Engineer: The target is a cation-binding protein from Actinomycetota.

Target sequence: MDITELILVDHDRQRRGFALSDEAQGAKADNETVQAIWDGLAVLLDAHADAEEKFFYPRLLDLGKEGDDETEDAIGDHNDIRDAVRAAGTHRAGSQVWWSCVADARTANSDHMGEEERGALADIRRGAPLALRRQLGLEFAAYEASRAGGQHIDRSDKDPDIYIEDHG

Starting minibinder: MISLSELFREYFEEAKEFAKELIKALNPEDFDSDPERIIFAFDYAFNIIFSLFEDYIEENGDDIELD

Modelled complex:
């Protein structure tokens, strides 16, 4: 399974998660319901960013034509998403400020997905052979699977320049 | 024209191969039992492959023969 296809499926799941959140908000679902929807989505967002930083972006830096610029942007985007998810966790689900944090996460994630889908995914497909992308796909999937319950996720913000130096 | 049943069979075989590899890659300590790990791997693999199959059908439906 090509890692770029797994990333696209994760992006579709994230889009559907935010759509479900929007539907629950419009239906005035109770705070327990919107919290439950968010808990699943927040794990998906954080595990996805963690797995990309372990298996996708290190190879993009090595093999992508625009790897440094694409990785700098992506680490910055991942920080924005993680910051919004963390901020939501400090507020009561369903409060106005909590919904503001959810909206911040949606916007940051939507921008990231769009740039990645148009840029980084195409760049790795050109720079990496299919056999390598399939090996990375297996590692990516197993890594996310071990974190599906929310445990063992690296949620730390990273300085993009330091990240690139450490993996470049 | 591409046969729908042949296309489905190709995706189904790819899902089975991915699930087999995923079973080996998953850490047994993350699951309560081997059956749960195996079920997880099949569920994960088939959800991914059928998402891609649906995308292919949506994009190429005019070229697919229903059989």
């Amino acid at each position: 399974m090509d890692i770029t296809e797994l990333i696209l499926v994760d992006h579709d799941r994230q889009r559907r998660g935010f759509a479900l959140s929007d539907e629950a908000q419009g239906a005035k679902a109770d705070n327990e319901t919107v919290q439950a929807i968010w808990d699943g989505l927040a794990v998906l967002l954080d595990a996805h960013a963690d797995a990309e930083e372990k298996f996708f972006y290190p190879r993009l830096l090595d093999l992508g034509k625009e790897g440094d610029d694409e990785t700098e942007d992506a680490i910055g985007d991942h920080n924005d998403i993680r910051d919004a998810v963390r901020a939501a966790g400090t507020h009561r689900a369903g409060s106005q400020v909590w919904w503001s944090c959810v909206a911040d996460a949606r916007t940051a994630n939507s921008d990231h997905m769009g740039e990645e889908e148009r840029g980084a995914l195409a760049d790795i497909r050109r720079g990496a052979p299919l056999a390598l992308r399939r090996q990375l796909g297996l590692e990516f999937a197993a890594y996310e699977a071990s974190r599906a319950g929310g445990q063992h996720i690296d949620r730390s913000d990273k300085d993009p320049d330091i990240y690139i130096e450490d993996h470049g | 024209m591409i046969s729908l049943s042949e296309l489905f069979r190709e995706y189904f075989e790819e899902a089975k191969e991915f699930a087999k590899e995923l079973i080996k890659a998953l850490n047994p300590e993350d699951f309560d039992s081997d059956p749960e790990r195996i079920i997880f791997a099949f569920d994960y693999a088939f959800n991914i492959i059928f998402s891609l199959f649906e995308d292919y059908i949506e994009e190429n439906g005019d070229d697919i023969e229903l059989d």

Analyst: Every structure and binding effect here is a computed prediction, not a measurement.

Engineer: What does Glu21Asn + Ser51Thr do to the binder?

Analyst: Predicted binding is improved, and this variant becomes the incumbent. Position 21, in the first helix, still rests on target Leu138, and position 51, in the second, on target Val9. Binder Glu14 gains a salt bridge to target Arg134 and a hydrogen bond to the target Met1 backbone, though other contacts are lost. Neither substitution can be credited alone.

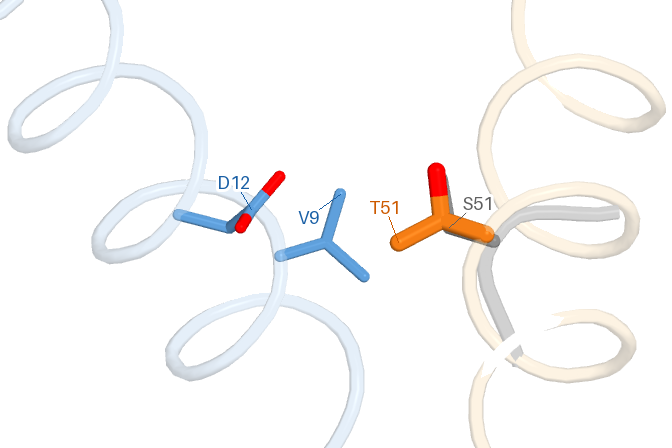
Ser51Thr beside target Val9 and Asp12, with the old side chain gray, the new one orange and target residues blue. The close-ups each come from a single predicted structure, whose polar contacts are dashed; only those that persist from model to model count as bonds in the text.

Engineer: And Tyr44Phe + Ile49Tyr?

Analyst: Predicted affinity is far lower. In the incumbent, these second-helix residues lie against target Ala141 and Met1 respectively, but the variant cannot be placed reliably. The missing hydroxyl at 44 or the added bulk at 49 could be responsible.

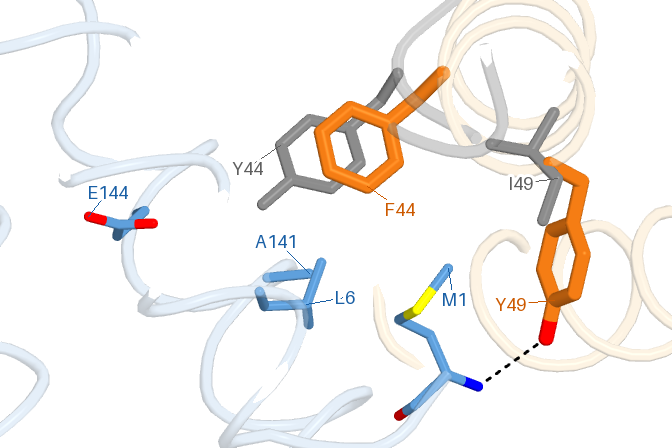
Tyr44Phe + Ile49Tyr with target Met1, Leu6, Ala141 and Glu144.

Engineer: What about Lys24Pro + Phe31Tyr?

Analyst: It is a better predicted binder, so both substitutions carry forward. Position 24, in the first helix, has no stable target contact before or after. The loop's new Tyr31 grazes target Ala145, and binder Leu52 picks up target Met1. These small changes do not clearly explain the gain.

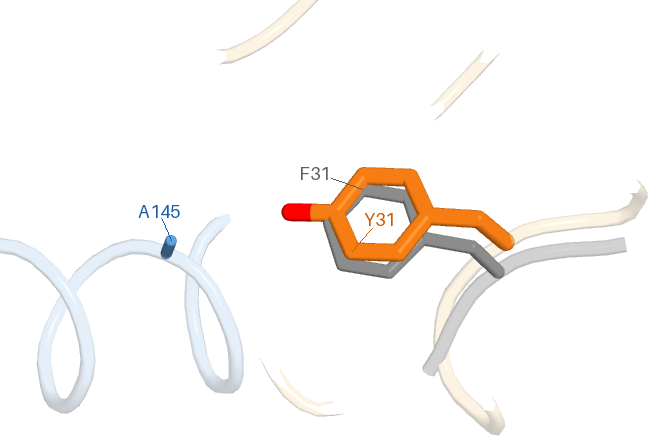
Phe31Tyr beside target Ala145.

Engineer: How does Phe42Tyr + Ile64Val fare?

Analyst: The predicted effect is negative. Neither position, in the second helix and the tail respectively, steadily touches the target. The effect may be indirect: binder Phe18 and Ile48 lose packing with target Gly137 and Met1, and binder Asp55 approaches the similarly charged target Asp12.

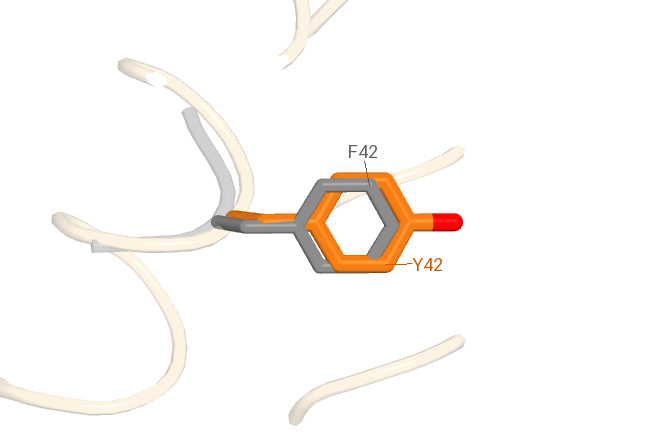
Phe42Tyr, with no target residue near enough to draw.

Engineer: And Asp34Glu + Asp55Ser?

Analyst: Predicted binding is reduced. Both second-helix positions lack a persistent target contact in either design. Binder Phe18 again parts from target Gly137, but the contacts offer no clear cause.

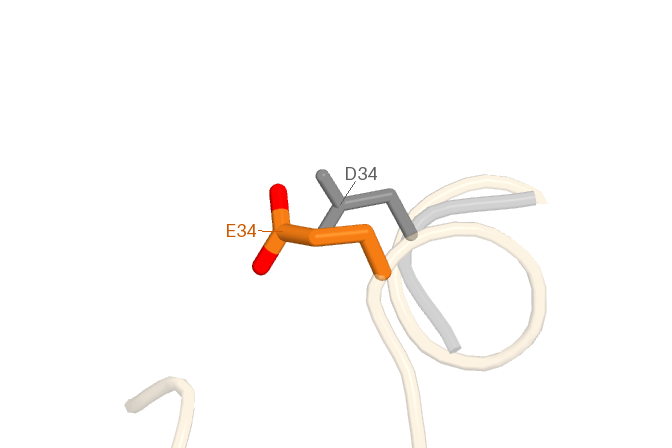
Asp34Glu, with no target residue close enough to show.

Engineer: What happens with Asp30Leu?

Analyst: It is a much poorer predicted binder. The loop's Asp30 both touches and hydrogen-bonds to target Ser146. Leucine keeps the touch but has no side-chain oxygen to accept the bond, suggesting that this incumbent relies on a polar partner for that serine.

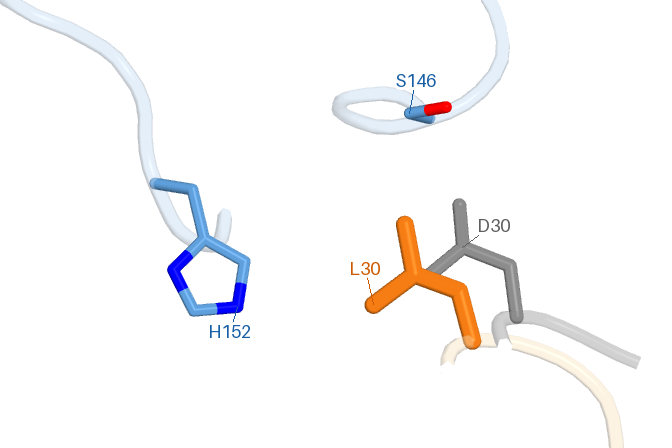
Asp30Leu with target Ser146 and His152.

Engineer: What about Phe40Met?

Analyst: Predicted affinity is far higher, making this the incumbent. In the second helix, Phe40 presses against target Ala145, whereas methionine only brushes target Ala145 and Ala148. Meanwhile, binder Ala25 and Leu26 gain packing with target Leu138 and Ala142, and binder Tyr31 hydrogen-bonds to the target Ser146 backbone, while binder Glu14 leaves target Met1. A slimmer, flexible side chain plausibly lets the binder settle better against this alanine-rich helix.

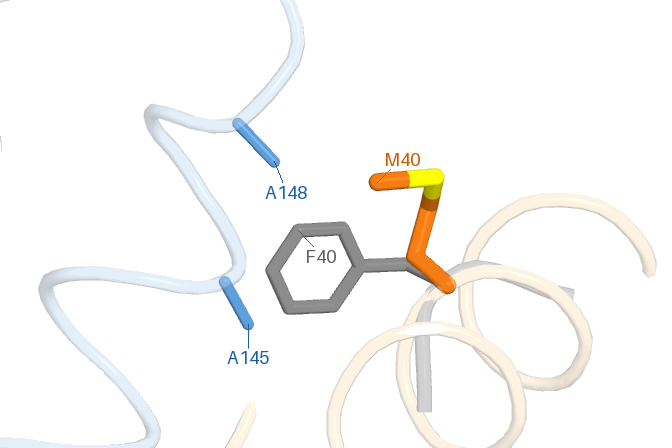
Phe40Met near target Ala145 and Ala148, with the old binder laid onto the new pose.

Engineer: And Asp30Pro + Tyr31Leu?

Analyst: Predicted binding is sharply reduced, with no dependable bound arrangement. In the incumbent, Asp30 now only skims target Ser146, while Tyr31 lies against it and hydrogen-bonds to its backbone and side chain. Losing the ring, constraining the loop with proline, or both may undo that fit.

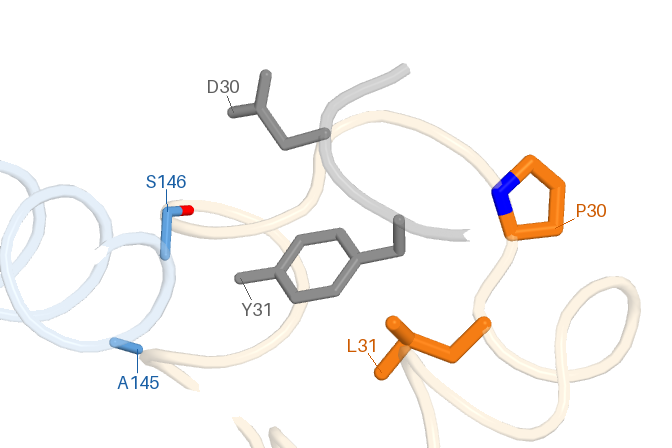
Asp30Pro + Tyr31Leu laid onto the earlier pose, with target Ala145 and Ser146.

Engineer: What does Asp55Ser do alone?

Analyst: The predicted effect is strongly negative, and the binder's placement becomes uncertain. In this incumbent, Asp55 forms a salt bridge with target Arg16, despite sitting near target Asp12. The attraction apparently outweighs the repulsion. That bridge is absent from the earlier incumbent, which may explain why the pair containing Asp55Ser costs less.

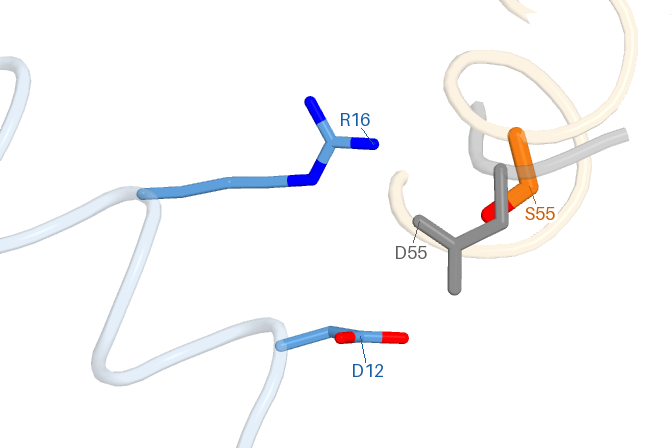
Asp55Ser laid onto the earlier pose, with target Asp12 and Arg16.

Engineer: How about Glu10Gln?

Analyst: Predicted affinity is lower. This first-helix position has no regular target partner with either side chain. Binder Thr51 and Glu54 lose packing with target Arg13 and Arg16, while other packing is gained, so any explanation is indirect.

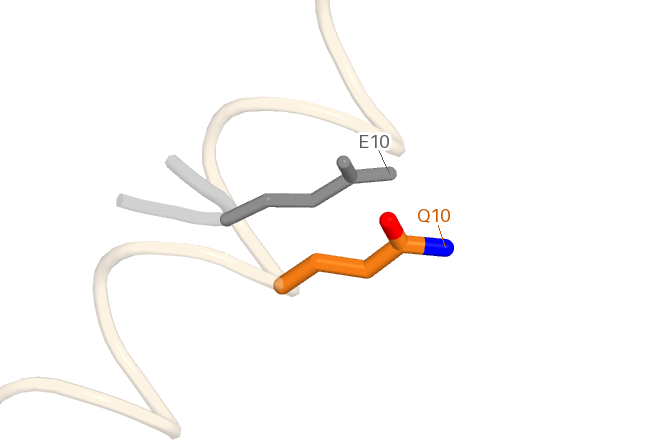
Glu10Gln, with no target residue within drawing range.

Engineer: And Tyr31Phe + Glu58Asp?

Analyst: Predicted binding is essentially unchanged, so the incumbent stays. Phe31 still leans on target Ser146 without the hydrogen bonds, and Asp58, in the second helix, preserves the salt bridge to target Arg16. Binder Ile48 also reaches target Arg13. The ring and the negative charge seem to matter more than the hydroxyl or the acid's length.

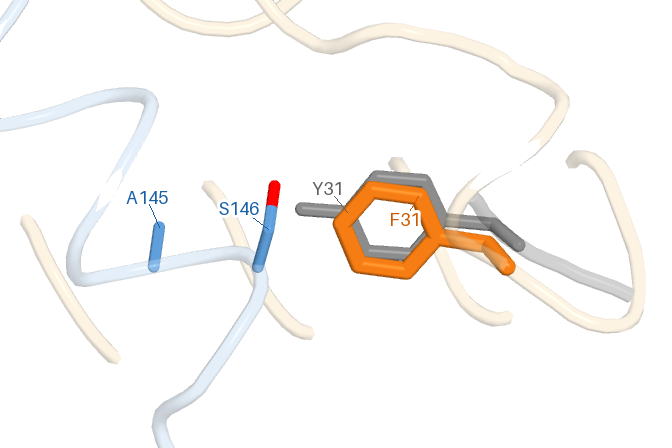
Tyr31Phe with target Ala145 and Ser146.

Engineer: What comes of Ala25Gly + Glu58Arg?

Analyst: This is a far poorer predicted binder, with no trustworthy docked position. Glycine removes the methyl group that meets target Leu138 and may loosen the first helix. Arginine replaces an acid paired with target Arg16 with a like charge. Either could do the damage.

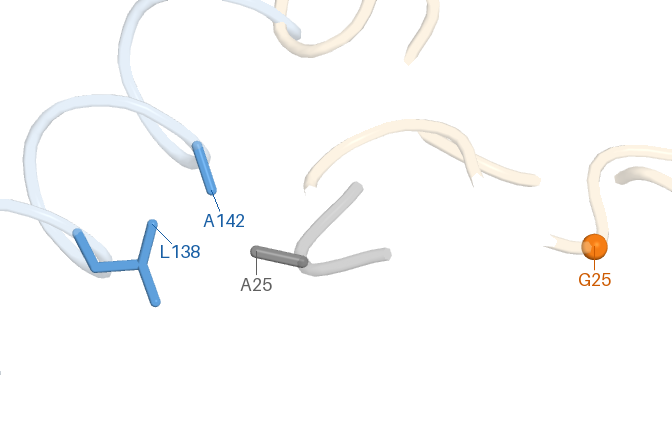
Ala25Gly laid onto the earlier pose, with target Leu138 and Ala142.

Engineer: And Tyr44Leu?

Analyst: Predicted affinity is much lower. Tyr44 spans target Ala141, Glu144 and Ala145 and hydrogen-bonds to the glutamate, whereas leucine scarcely reaches the alanines. Binder Phe18 and Leu22 also lose target Ala141. A broad ring probably covers these small side chains better than a shorter, branched group.

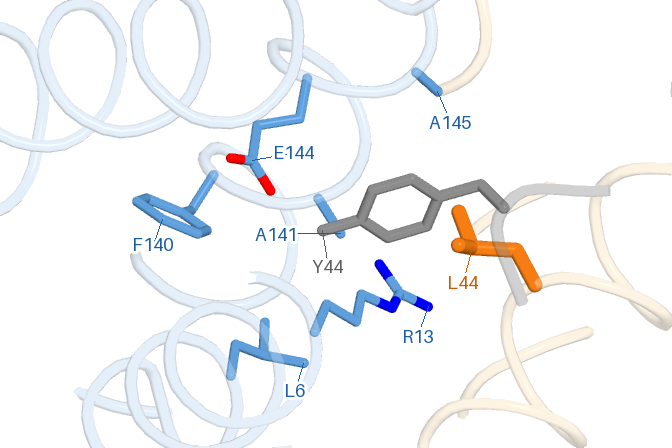
Tyr44Leu among target Leu6, Arg13, Phe140, Ala141, Glu144 and Ala145.

Engineer: What about Tyr44Phe + Glu58Asp?

Analyst: Predicted binding is reduced. Phe44 retains the packing but loses the hydrogen bond to target Glu144, while Asp58 keeps its bridge to target Arg16. Binder Tyr31 also loses its bond to the target Ser146 backbone. Since Glu58Asp appears in a neutral pair, the missing hydroxyl is the likelier cause, though it is not isolated.

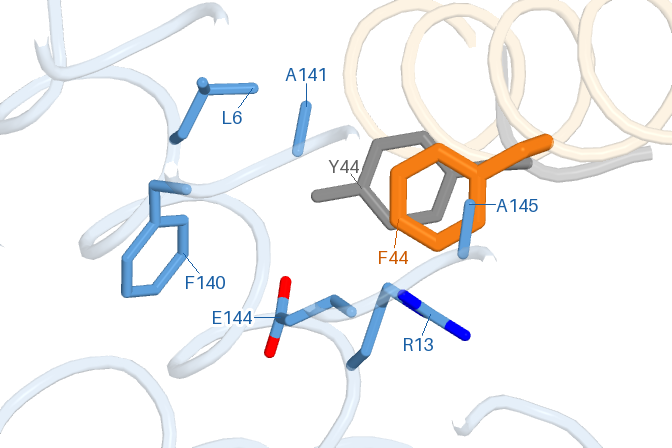
Tyr44Phe among target Leu6, Arg13, Phe140, Ala141, Glu144 and Ala145.

Engineer: How does Phe12Ser do?

Analyst: The predicted effect is severely negative, and no convincing complex emerges. Phe12, in the first helix, has no lasting target contact, so the interface does not explain this. Its ring may support the binder's own fold.

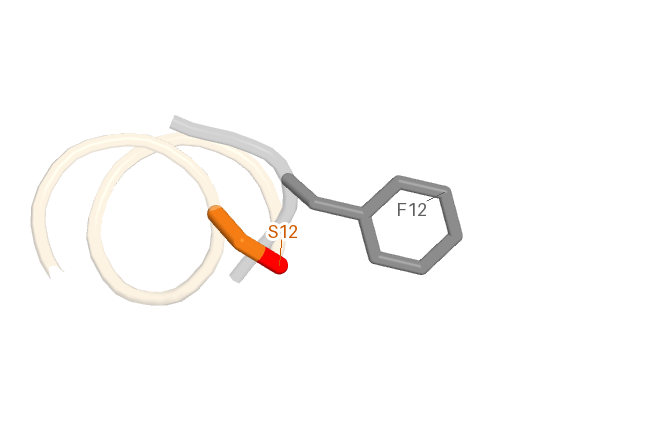
Phe12Ser laid onto the earlier pose, with no target residue near enough to draw.

Engineer: And Ile48Trp + Glu58Trp?

Analyst: Predicted binding is greatly reduced. Trp48, in the second helix, meets target Met1, Leu6 and Val9 just as isoleucine does, while Trp58 trades the salt bridge with target Arg16 for a glancing touch. The lost charge is a plausible cause, but bulk at 48 may contribute.

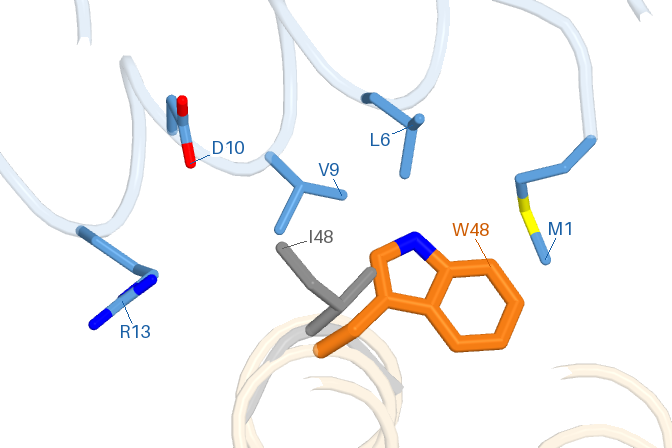
Ile48Trp with target Met1, Leu6, Val9, Asp10 and Arg13.

Engineer: What does Phe18Tyr + Glu54Ser give?

Analyst: Predicted affinity is about the same, and the pair is not kept. In the first helix, Tyr18 holds target Met1 but gives up target Leu6 and Ala141. In the second, Ser54 loses the salt bridge to target Arg16 and hardly touches it. Binder Asp55 and Glu58 may suffice for that arginine.

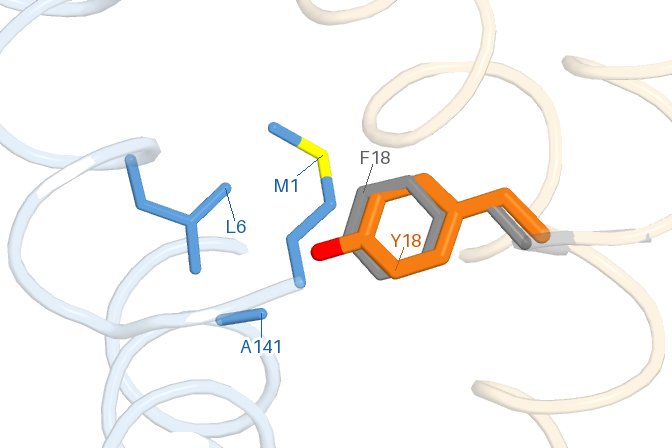
Phe18Tyr with target Met1, Leu6 and Ala141.

Engineer: And Phe18Trp + Leu52Ile?

Analyst: It is a much poorer predicted binder, without a reliable binding geometry. In the incumbent, Phe18 nestles among target Met1, Leu6 and Ala141, and the second helix's Leu52 covers target Val9. The larger ring or the shifted branching could disturb this hydrophobic fit.

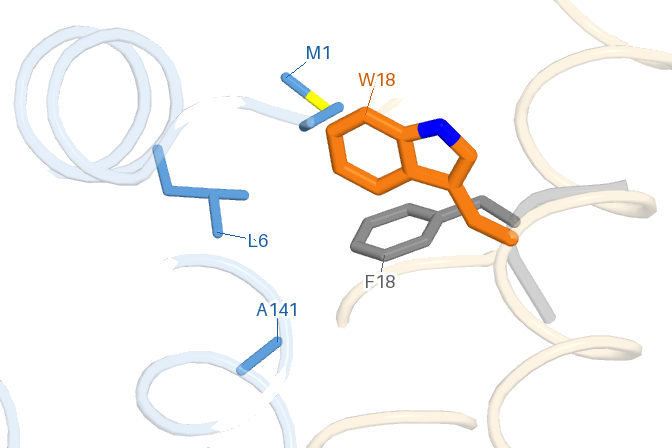
Phe18Trp laid onto the earlier pose, with target Met1, Leu6 and Ala141.

Engineer: Which design is best overall?

Analyst: The one carrying Glu21Asn + Lys24Pro + Phe31Tyr + Phe40Met + Ser51Thr. It is a far better predicted binder than the start, with a confidently modelled interface.

Final sequence: MISLSELFREYFEEAKEFAKNLIPALNPEDYDSDPERIIMAFDYAFNIIFTLFEDYIEENGDDIELD

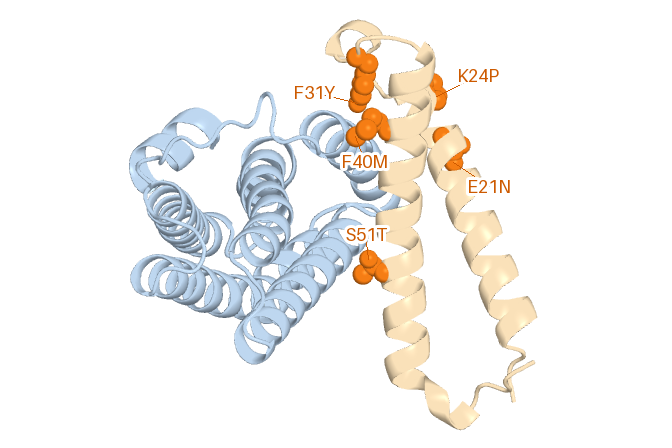
The final complex, with the target pale blue, the binder pale orange and side chains that differ from the start as orange spheres.

Engineer: What does this target want from a binder?

Analyst: The predictions favor a hydrophobic face with polar partners alongside. Binder Phe18, Ile48, Thr51 and Leu52 cover the patch around target Met1, Leu6 and Val9, while binder Leu22, Ala25 and Leu26 cover target Leu138, Ala141 and Ala142. They favor tyrosine at 44, offering both ring and hydroxyl to target Glu144, an aromatic ring at 31 against target Ser146, and methionine over phenylalanine at 40. Acids at 55 and 58 suit target Arg16, while the one at 54 appears dispensable.

They disfavor leucine at 30 or 44, serine at 55, and the pairs that put tryptophan at the interface. Binder Phe12 and Glu10 are also best kept, since even residues without stable target contacts can support predicted binding.